A tyrosine ring, set on a β-strand where two helices of the starting binder met it, was the most distinctive feature of the site. The target was a lipocalin-like domain-containing protein from Alphaproteobacteria, and the binder a 79-residue minibinder.

Target: MRLAHRRICRRRVIRWPQWPNRKPRRKKMPDVAGTWRYITCTAHDGKGNKLPDPYSPLTEGRLYLSADGRMMSVLCDHAQDFAPGQARFYSSYCGRYSSDGGTLITKVYAASDPSRVGGEQVRGVRFEGERMVLSPPPAKMGDVMQHREIYWERLSSI

Starting binder: SSSSLSPAERRRRYREAIEEAARLLEEEGPEAAREALKRAAGGSESALFVVDFALNLLELGVYEEYEDAVIDLFAFFTE

Predicted structure:
């Protein structure tokens, strides 16, 4: 594959070097480390009702989780035009992370929202096939509790 | 010499490098801009992600709105 990475299968034949069988071990969650591309973010009220998506369909994003425990997350609306008085959505933060496979926690070093600096960003982690789904804690939005799920696709492993 | 720059001077250097990259992006294209950012970021693999992120914001034309956040990422990943 090259721009993304690897080699190999234009026909039905796939060929990777045979890896040794790993010793059977306790079930574990997929590794969160790597580079990820934002796909979409959905929102629900926790009672099964869909809420409007929190981000525009032109939102782009990247998430990097290094093997040495550093991370960055960036989301940005790529729209070229905005209504009068409408600000471009942009959110970034970085810091040191840990994960047990079900929770991702970042101690924030820097953020576009200064109120986050020195605090923690907590995300529930689950996988939907190859996609990583990150869930921030529910937040009150007017008179409803908004439950978000942010969908990421892997660009590379660590 | 430059290896003894204060934190403020290092952040100013990052800012100057990104401004140079913005000019190169317009005049020569994204590869020239990327190389300028890489010079400022140093050689770590983690720093390359910050370079690519900064380049994306330059290509969108929105870097100036988020300059402080980008400089923080440079500082965090380049030391």
């Amino acid at each position: 594959m090259r721009l993304a990475h690897r080699r190999i299968c234009r026909r039905r034949v796939i060929r990777w070097p045979q890896w040794p069988n790993r010793k059977p071990r306790r079930k574990k969650m997929p590794d969160v480390a790597g580079t990820w591309r934002y796909i979409t973010c959905t929102a629900h009220d926790g009672k099964g009702n869909k809420l409007p998506d929190p981000y525009s369909p032109l939102t782009e994003g990247r998430l990097y989780l290094s093997a040495d425990g550093r991370m960055m997350s960036v989301l940005c609306d790529h729209a070229q035009d905005f209504a009068p008085g409408q600000a471009r959505f942009y959110s970034s933060y970085c810091g040191r992370y840990s994960s047990d496979g079900g929770t991702l926690i970042t101690k924030v070093y820097a953020a576009s929202d200064p109120s986050r600096v020195g605090g923690e960003q907590v995300r529930g982690v689950r996988f939907e096939g190859e996609r990583m789904v990150l869930s921030p804690p529910p937040a009150k939005m007017g008179d409803v509790m908004q439950h978000r799920e942010i969908y990421w696709e892997r660009l590379s492993s660590i | 010499s430059s290896s003894s720059l204060s934190p403020a001077e290092r952040r100013r250097r990052y800012r100057e490098a990104i401004e140079e990259a913005a000019r190169l992006l317009e005049e020569e294209g994204p590869e020239a801009a990327r190389e300028a950012l890489k010079r400022a970021a140093g050689g770590s693999e983690s720093a390359l992600f910050v370079v690519d992120f900064a380049l994306n914001l330059l290509e969108l034309g929105v870097y100036e709105e988020y300059e402080d956040a980008v400089i923080d990422l440079f500082a965090f990943f380049t030391e």

That tyrosine was the target's Y90. The binder's third and fourth helices lay across the strands around it and reached H78 and R88 in the target's loops. Every structure and every effect on binding described here was computed, not measured. Each step made substitutions in the working design, the best binder so far, and they were kept only if the prediction improved.

## Step 1: L60F and L73P

L60, in helix 3, had touched the target's H78, while L73, in helix 4, had packed on its M72 and C94. With L60F and L73P, predicted binding went down. No reliable pose emerged. Proline probably disturbed the helix, although the two effects could not be separated.

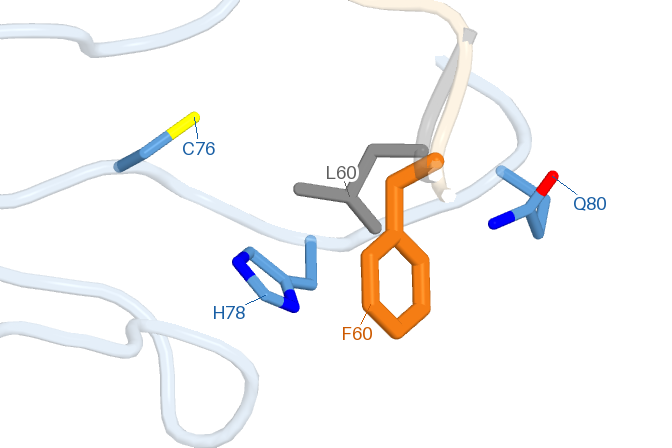
L60F near target C76, H78 and Q80, laid onto the earlier pose, with the old side chain gray, the new orange and target residues blue. Dashes in these pictures mark polar contacts in a single prediction; some don't hold up in repeat predictions, and the text doesn't count them.

## Step 2: Y66D and F76Y

In helix 4, Y66 had rested on the target's R88 and Y90, and F76 on its R70, C94, G95 and Y109. The Y66D/F76Y variant was predicted to associate less readily than the working design. Its placement was uncertain. Either the lost ring or the added hydroxyl could have been responsible.

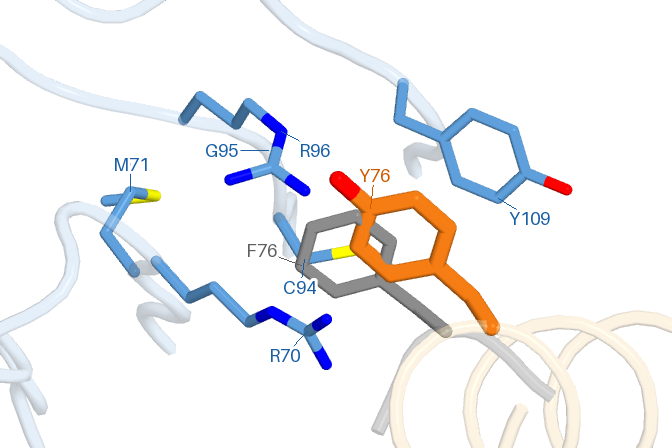
F76Y among target R70, C94, G95 and Y109.

## Step 3: F76L

F76L alone replaced the ring lying over the target's C94 and G95. All told, the variant was predicted to bind more weakly, and it could not be placed with confidence. Glycine leaves a strand's surface open, and a flat ring probably covered it better than branched leucine.

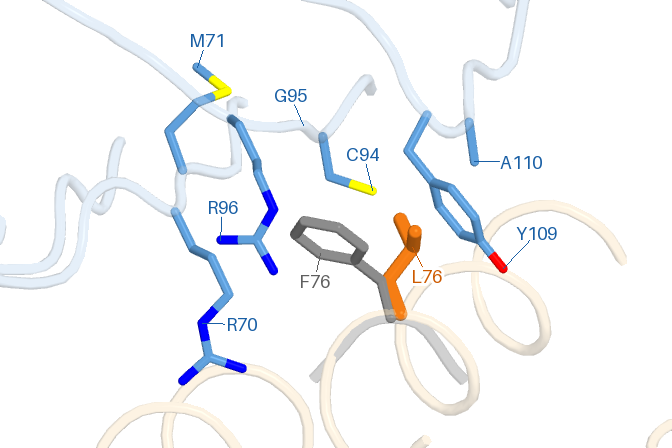
F76L near target R70, C94, G95 and Y109, in the earlier pose.

## Step 4: N56T and E65K

N56, in helix 3, had grazed the target's H78, and E65, in helix 4, had formed a salt bridge with its R88. After N56T and E65K, predicted binding stayed about level, so neither was kept. In a shifted pose, T56 still grazed H78 and K65 brushed target A87. The binder's E45 gained target Y64, while S46 lost its hydrogen bond to R70 and F53 left M72. The salt bridge appeared dispensable in this combination.

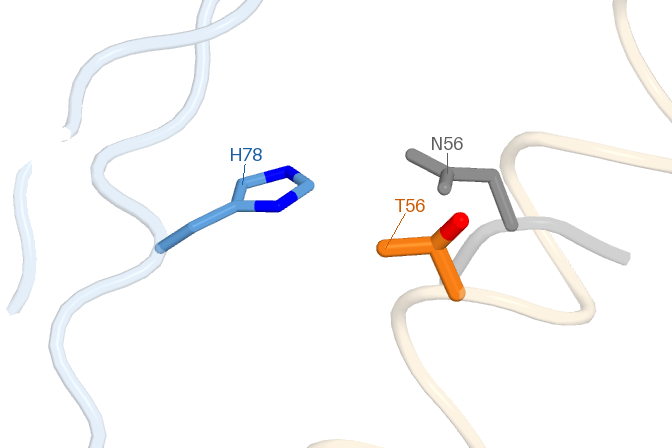
N56T beside target H78.

## Step 5: F49I and F77H

F49, in helix 3, had packed on the target's T35 and Y64, and F77, in helix 4, on its Y64, R70 and M72. With F49I and F77H, the modelled binder associated less readily and had no dependable pose. Polar histidine may have suited the methionine poorly, but isoleucine could also have contributed.

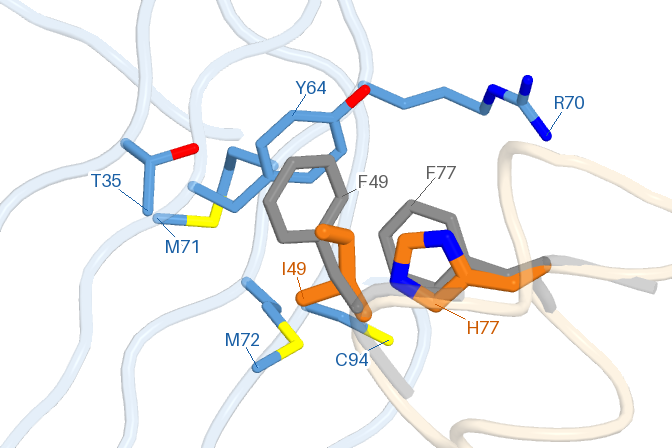
F49I and F77H near target T35, Y64, R70 and M72, in the earlier pose.

## Step 6: L57F

L57F enlarged a helix 3 side chain that had packed on the target's Y90. Overall, the variant was predicted to bind about as well, and it was set aside. The pose shifted and F57 still met Y90, so the extra bulk apparently added little.

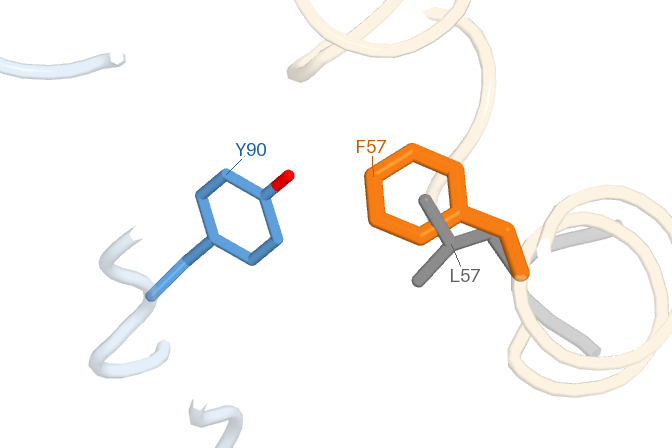
L57F beside target Y90, with the old binder laid onto the new pose.

## Step 7: L60S and V62E

L60 had touched the target's H78, and V62, in helix 4, its R88. Under L60S and V62E, computed binding fell, leaving the pose unresolved. Glutamate can pair with arginine, but any such benefit may have been outweighed by the loss of nonpolar packing.

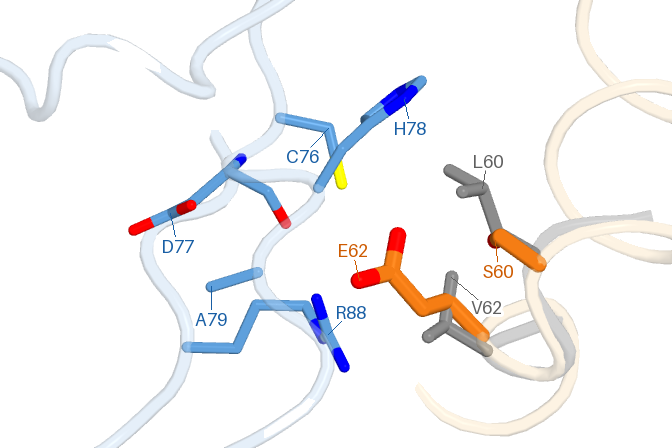
L60S and V62E near target H78 and R88, in the earlier pose.

## Step 8: F53V and Y66L

F53, in helix 3, had covered the target's M72, V74 and Y90, while Y66 had met R88 and Y90. The F53V/Y66L variant was expected to associate less readily. No trustworthy pose was found, perhaps because the smaller side chains left Y90 poorly covered.

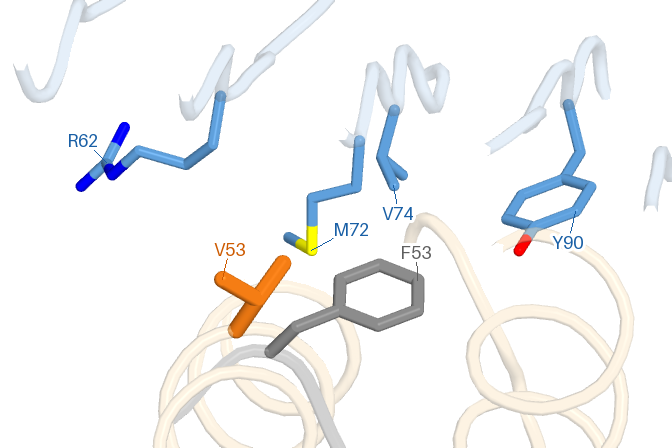
F53V near target M72, V74 and Y90, in the earlier pose.

## Step 9: F49I and D72W

F49I returned, replacing the ring on the target's T35 and Y64, alongside D72W in helix 4, where aspartate had touched target A110. Together they gave weaker predicted binding and a doubtful pose. Tryptophan may have been too bulky, though F49I was also common to this step and step 5.

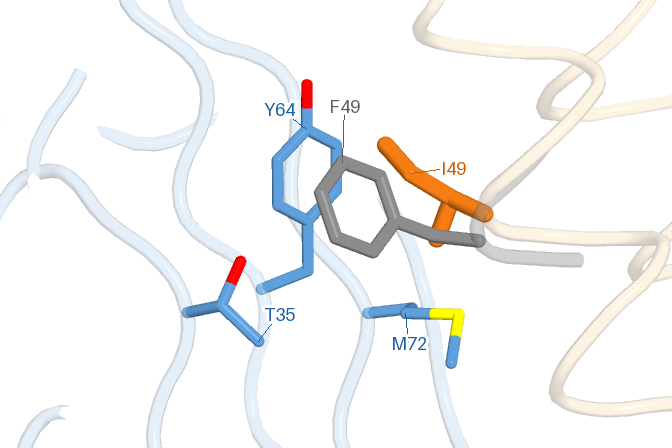
F49I near target T35, Y64 and M72, in the earlier pose.

## Step 10: V62D and F76W

V62D put an acid where valine had touched the target's R88, and F76W enlarged the ring over its C94 and G95. Predicted binding dropped, with no settled pose. The larger ring may have fitted poorly, but aspartate is also unfavorable in helices.

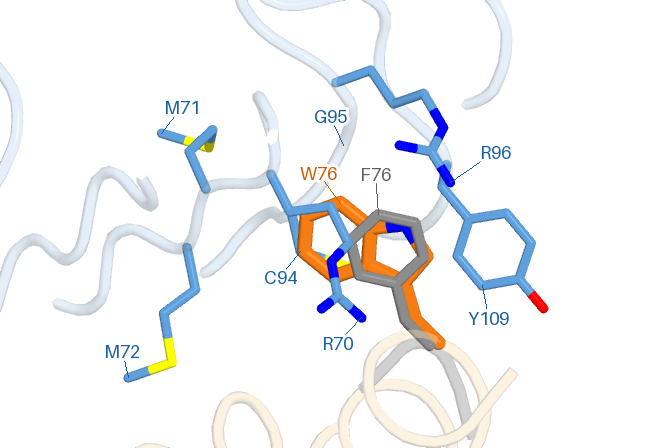
F76W near target R70, C94, G95 and Y109, in the earlier pose.

## Step 11: F76M and F77I

F76M and F77I replaced the neighboring rings that had shared the target's R70 and spanned Y64 to Y109. The variant was predicted to associate less readily, and its position was unclear. Both replacements were nonpolar, suggesting that shape mattered as well as hydrophobicity.

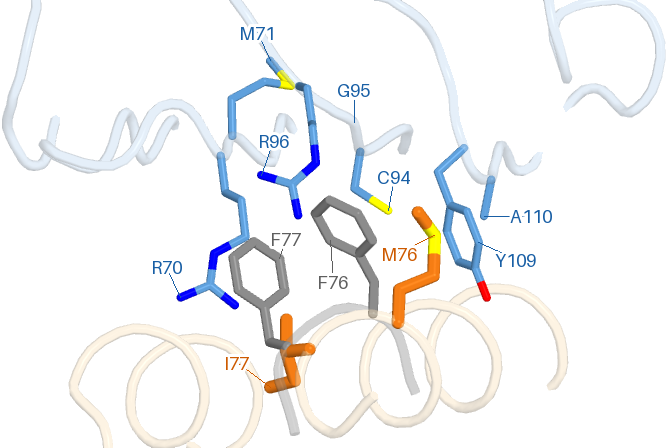
F76M and F77I near target R70, C94, G95 and Y109, in the earlier pose.

## Step 12: E65N

E65N neutralized the salt-bridge partner of the target's R88. All told, modelled binding was weaker, without a credible pose. The missing bridge alone could not explain this, since step 4 had tolerated lysine here. Asparagine's lower helix propensity was one possible cause.

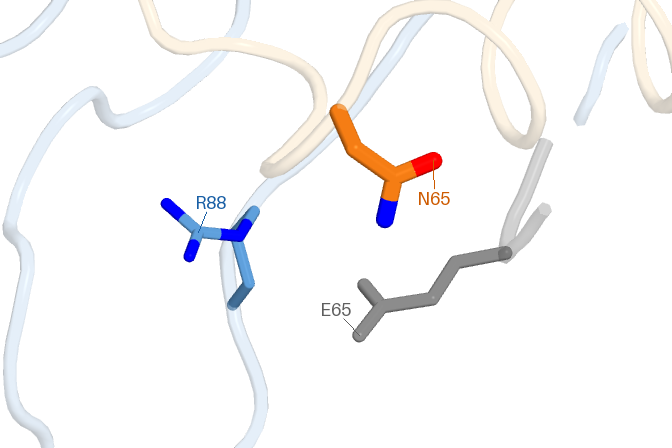
E65N beside target R88, in the earlier pose.

## Step 13: F49N and L57Y

F49 had packed on the target's T35 and Y64, and L57 on its Y90. With F49N and L57Y, predicted binding went up, and this variant became the working design. In a shifted pose, N49 packed against Y64 and hydrogen-bonded to it, Y57 touched V74 and Y90, and the binder's V50 gained target M72. An amide plausibly suited the polar groups near position 49, but this step could not divide the credit.

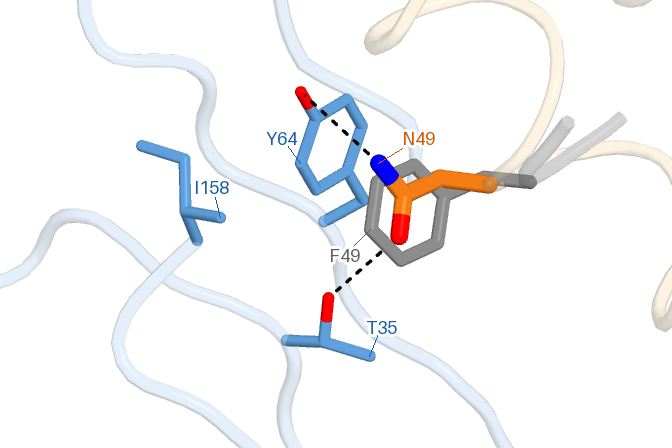
F49N near target T35, Y64 and I158.

## Step 14: E45F and D52Q

In helix 3, E45 had made no steady contact, and D52 had only skimmed the target's R62. The E45F/D52Q variant was predicted to associate far less readily and could not be reliably placed. Such slight contacts did not explain the loss, although removing two acids may have weakened attraction to an arginine-bearing site.

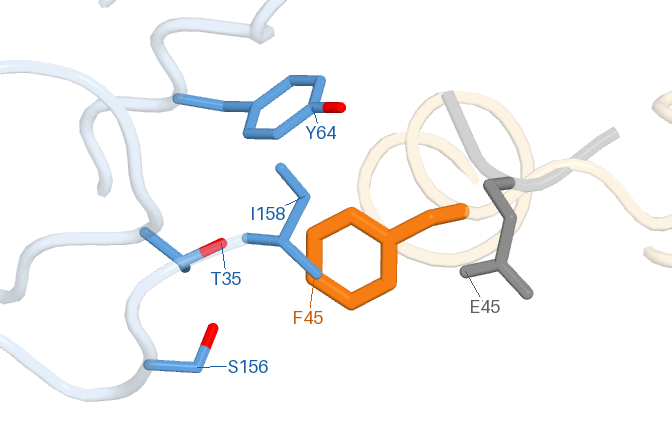
E45F near target T35, Y64, S156 and I158, in the earlier pose.

## Step 15: Y57L

Y57L restored leucine where tyrosine had packed on the target's V74 and Y90. The variant was predicted to bind far more strongly and became the working design. L57 itself merely brushed target C76, but the pose moved. N49 exchanged its hydrogen bond to Y64 for one to R62, Y66 regained R88, and A69 regained Y90, while V50 and F53 left M72. Tyrosine had probably held the helices in a less favorable position. Only F49N now differed from the start, which isolated it as the source of the net gain.

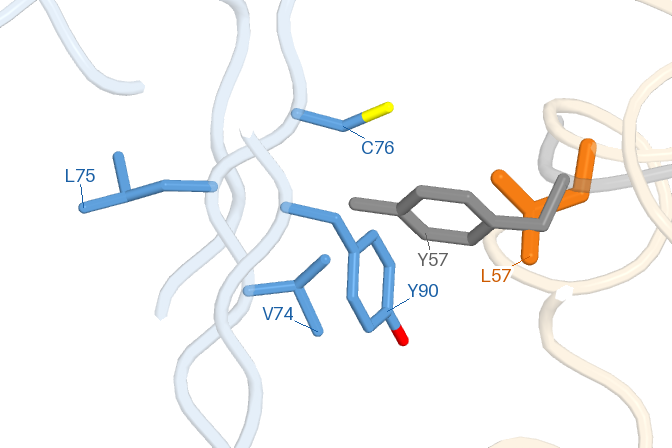
Y57L near target V74, C76 and Y90.

## Step 16: Y66F

Y66F removed the hydroxyl from a ring that had packed on the target's R88 and Y90. Predicted binding fell sharply. The pose shifted, F66 held no steady contact, and the binder's N56 lost a hydrogen bond to target H78. The hydroxyl seemed important, though it had shown no hydrogen bond to the target that would explain why.

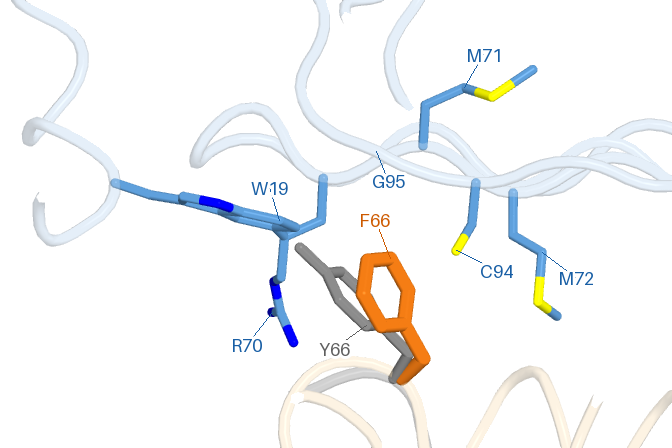
Y66F near target W19, R70, M72 and C94, with the old binder laid onto the new pose.

## Step 17: S46L and F76Y

S46, in helix 3, had hydrogen-bonded to the target's Y64. F76 had occupied its patch around G95, with a backbone hydrogen bond to R70. The S46L/F76Y variant was predicted to associate far less readily. It adopted a different pose, with L46 on target H78 and R88, and Y76 packed on R62 and hydrogen-bonded to E60. Either substitution could have dislodged the original arrangement.

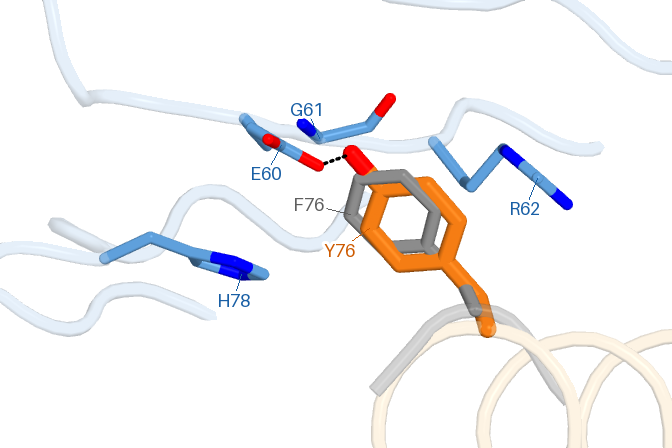
F76Y near target E60, R62 and H78, with the old binder laid onto the new pose.

## Step 18: F77R

F77 had packed on the target's Y64, R70, M71 and M72, with a backbone hydrogen bond to R70. All told, F77R made predicted binding far weaker and left no convincing pose. Arginine probably sacrificed ring packing while placing a positive charge beside R70.

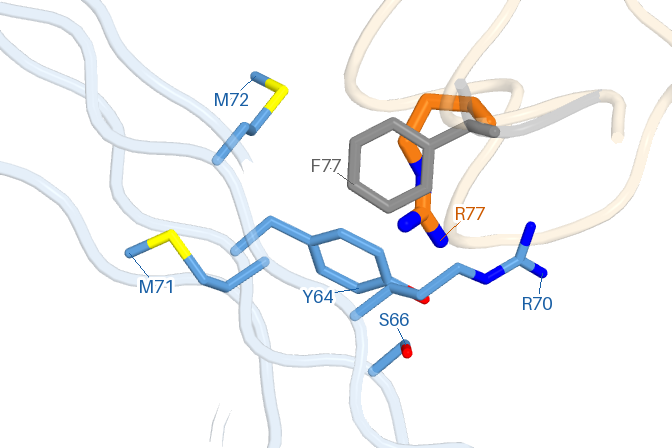
F77R near target Y64, R70, M71 and M72, in the earlier pose.

## What the predictions favored

The best design carried F49N alone. It was predicted to bind far better than the starting binder, through a confidently modelled interface.

Final binder: SSSSLSPAERRRRYREAIEEAARLLEEEGPEAAREALKRAAGGSESALNVVDFALNLLELGVYEEYEDAVIDLFAFFTE

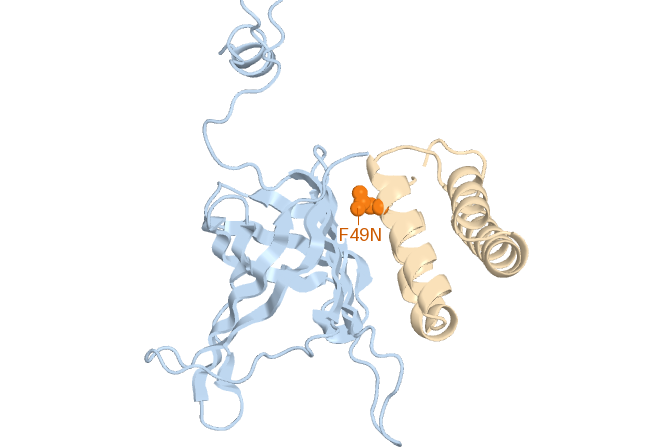
The final complex, with the target pale blue, the binder pale orange and the substituted N49 side chain as orange spheres.

The predictions favored a small polar amide at binder position 49, where asparagine hydrogen-bonded to the target's T35 and R62 and packed on Y64, alongside the binder's E45 and S46. They favored phenylalanine at 76 and 77, covering the strands around target R70, M72, C94 and G95, and tyrosine at 66, against R88 and Y90. With N49 present, leucine at 57 was much preferable to tyrosine.

The binder's F53 and A69 on target Y90, L73 on M72 and C94, D72 on A110, and N56 and L60 on H78 completed the interface, though none was tested alone. The clearest substitutions to avoid were leucine at 76, arginine at 77, phenylalanine at 66 and asparagine at 65. Paired changes also advised caution over proline within helix 4 and removal of the acids at 45 and 52.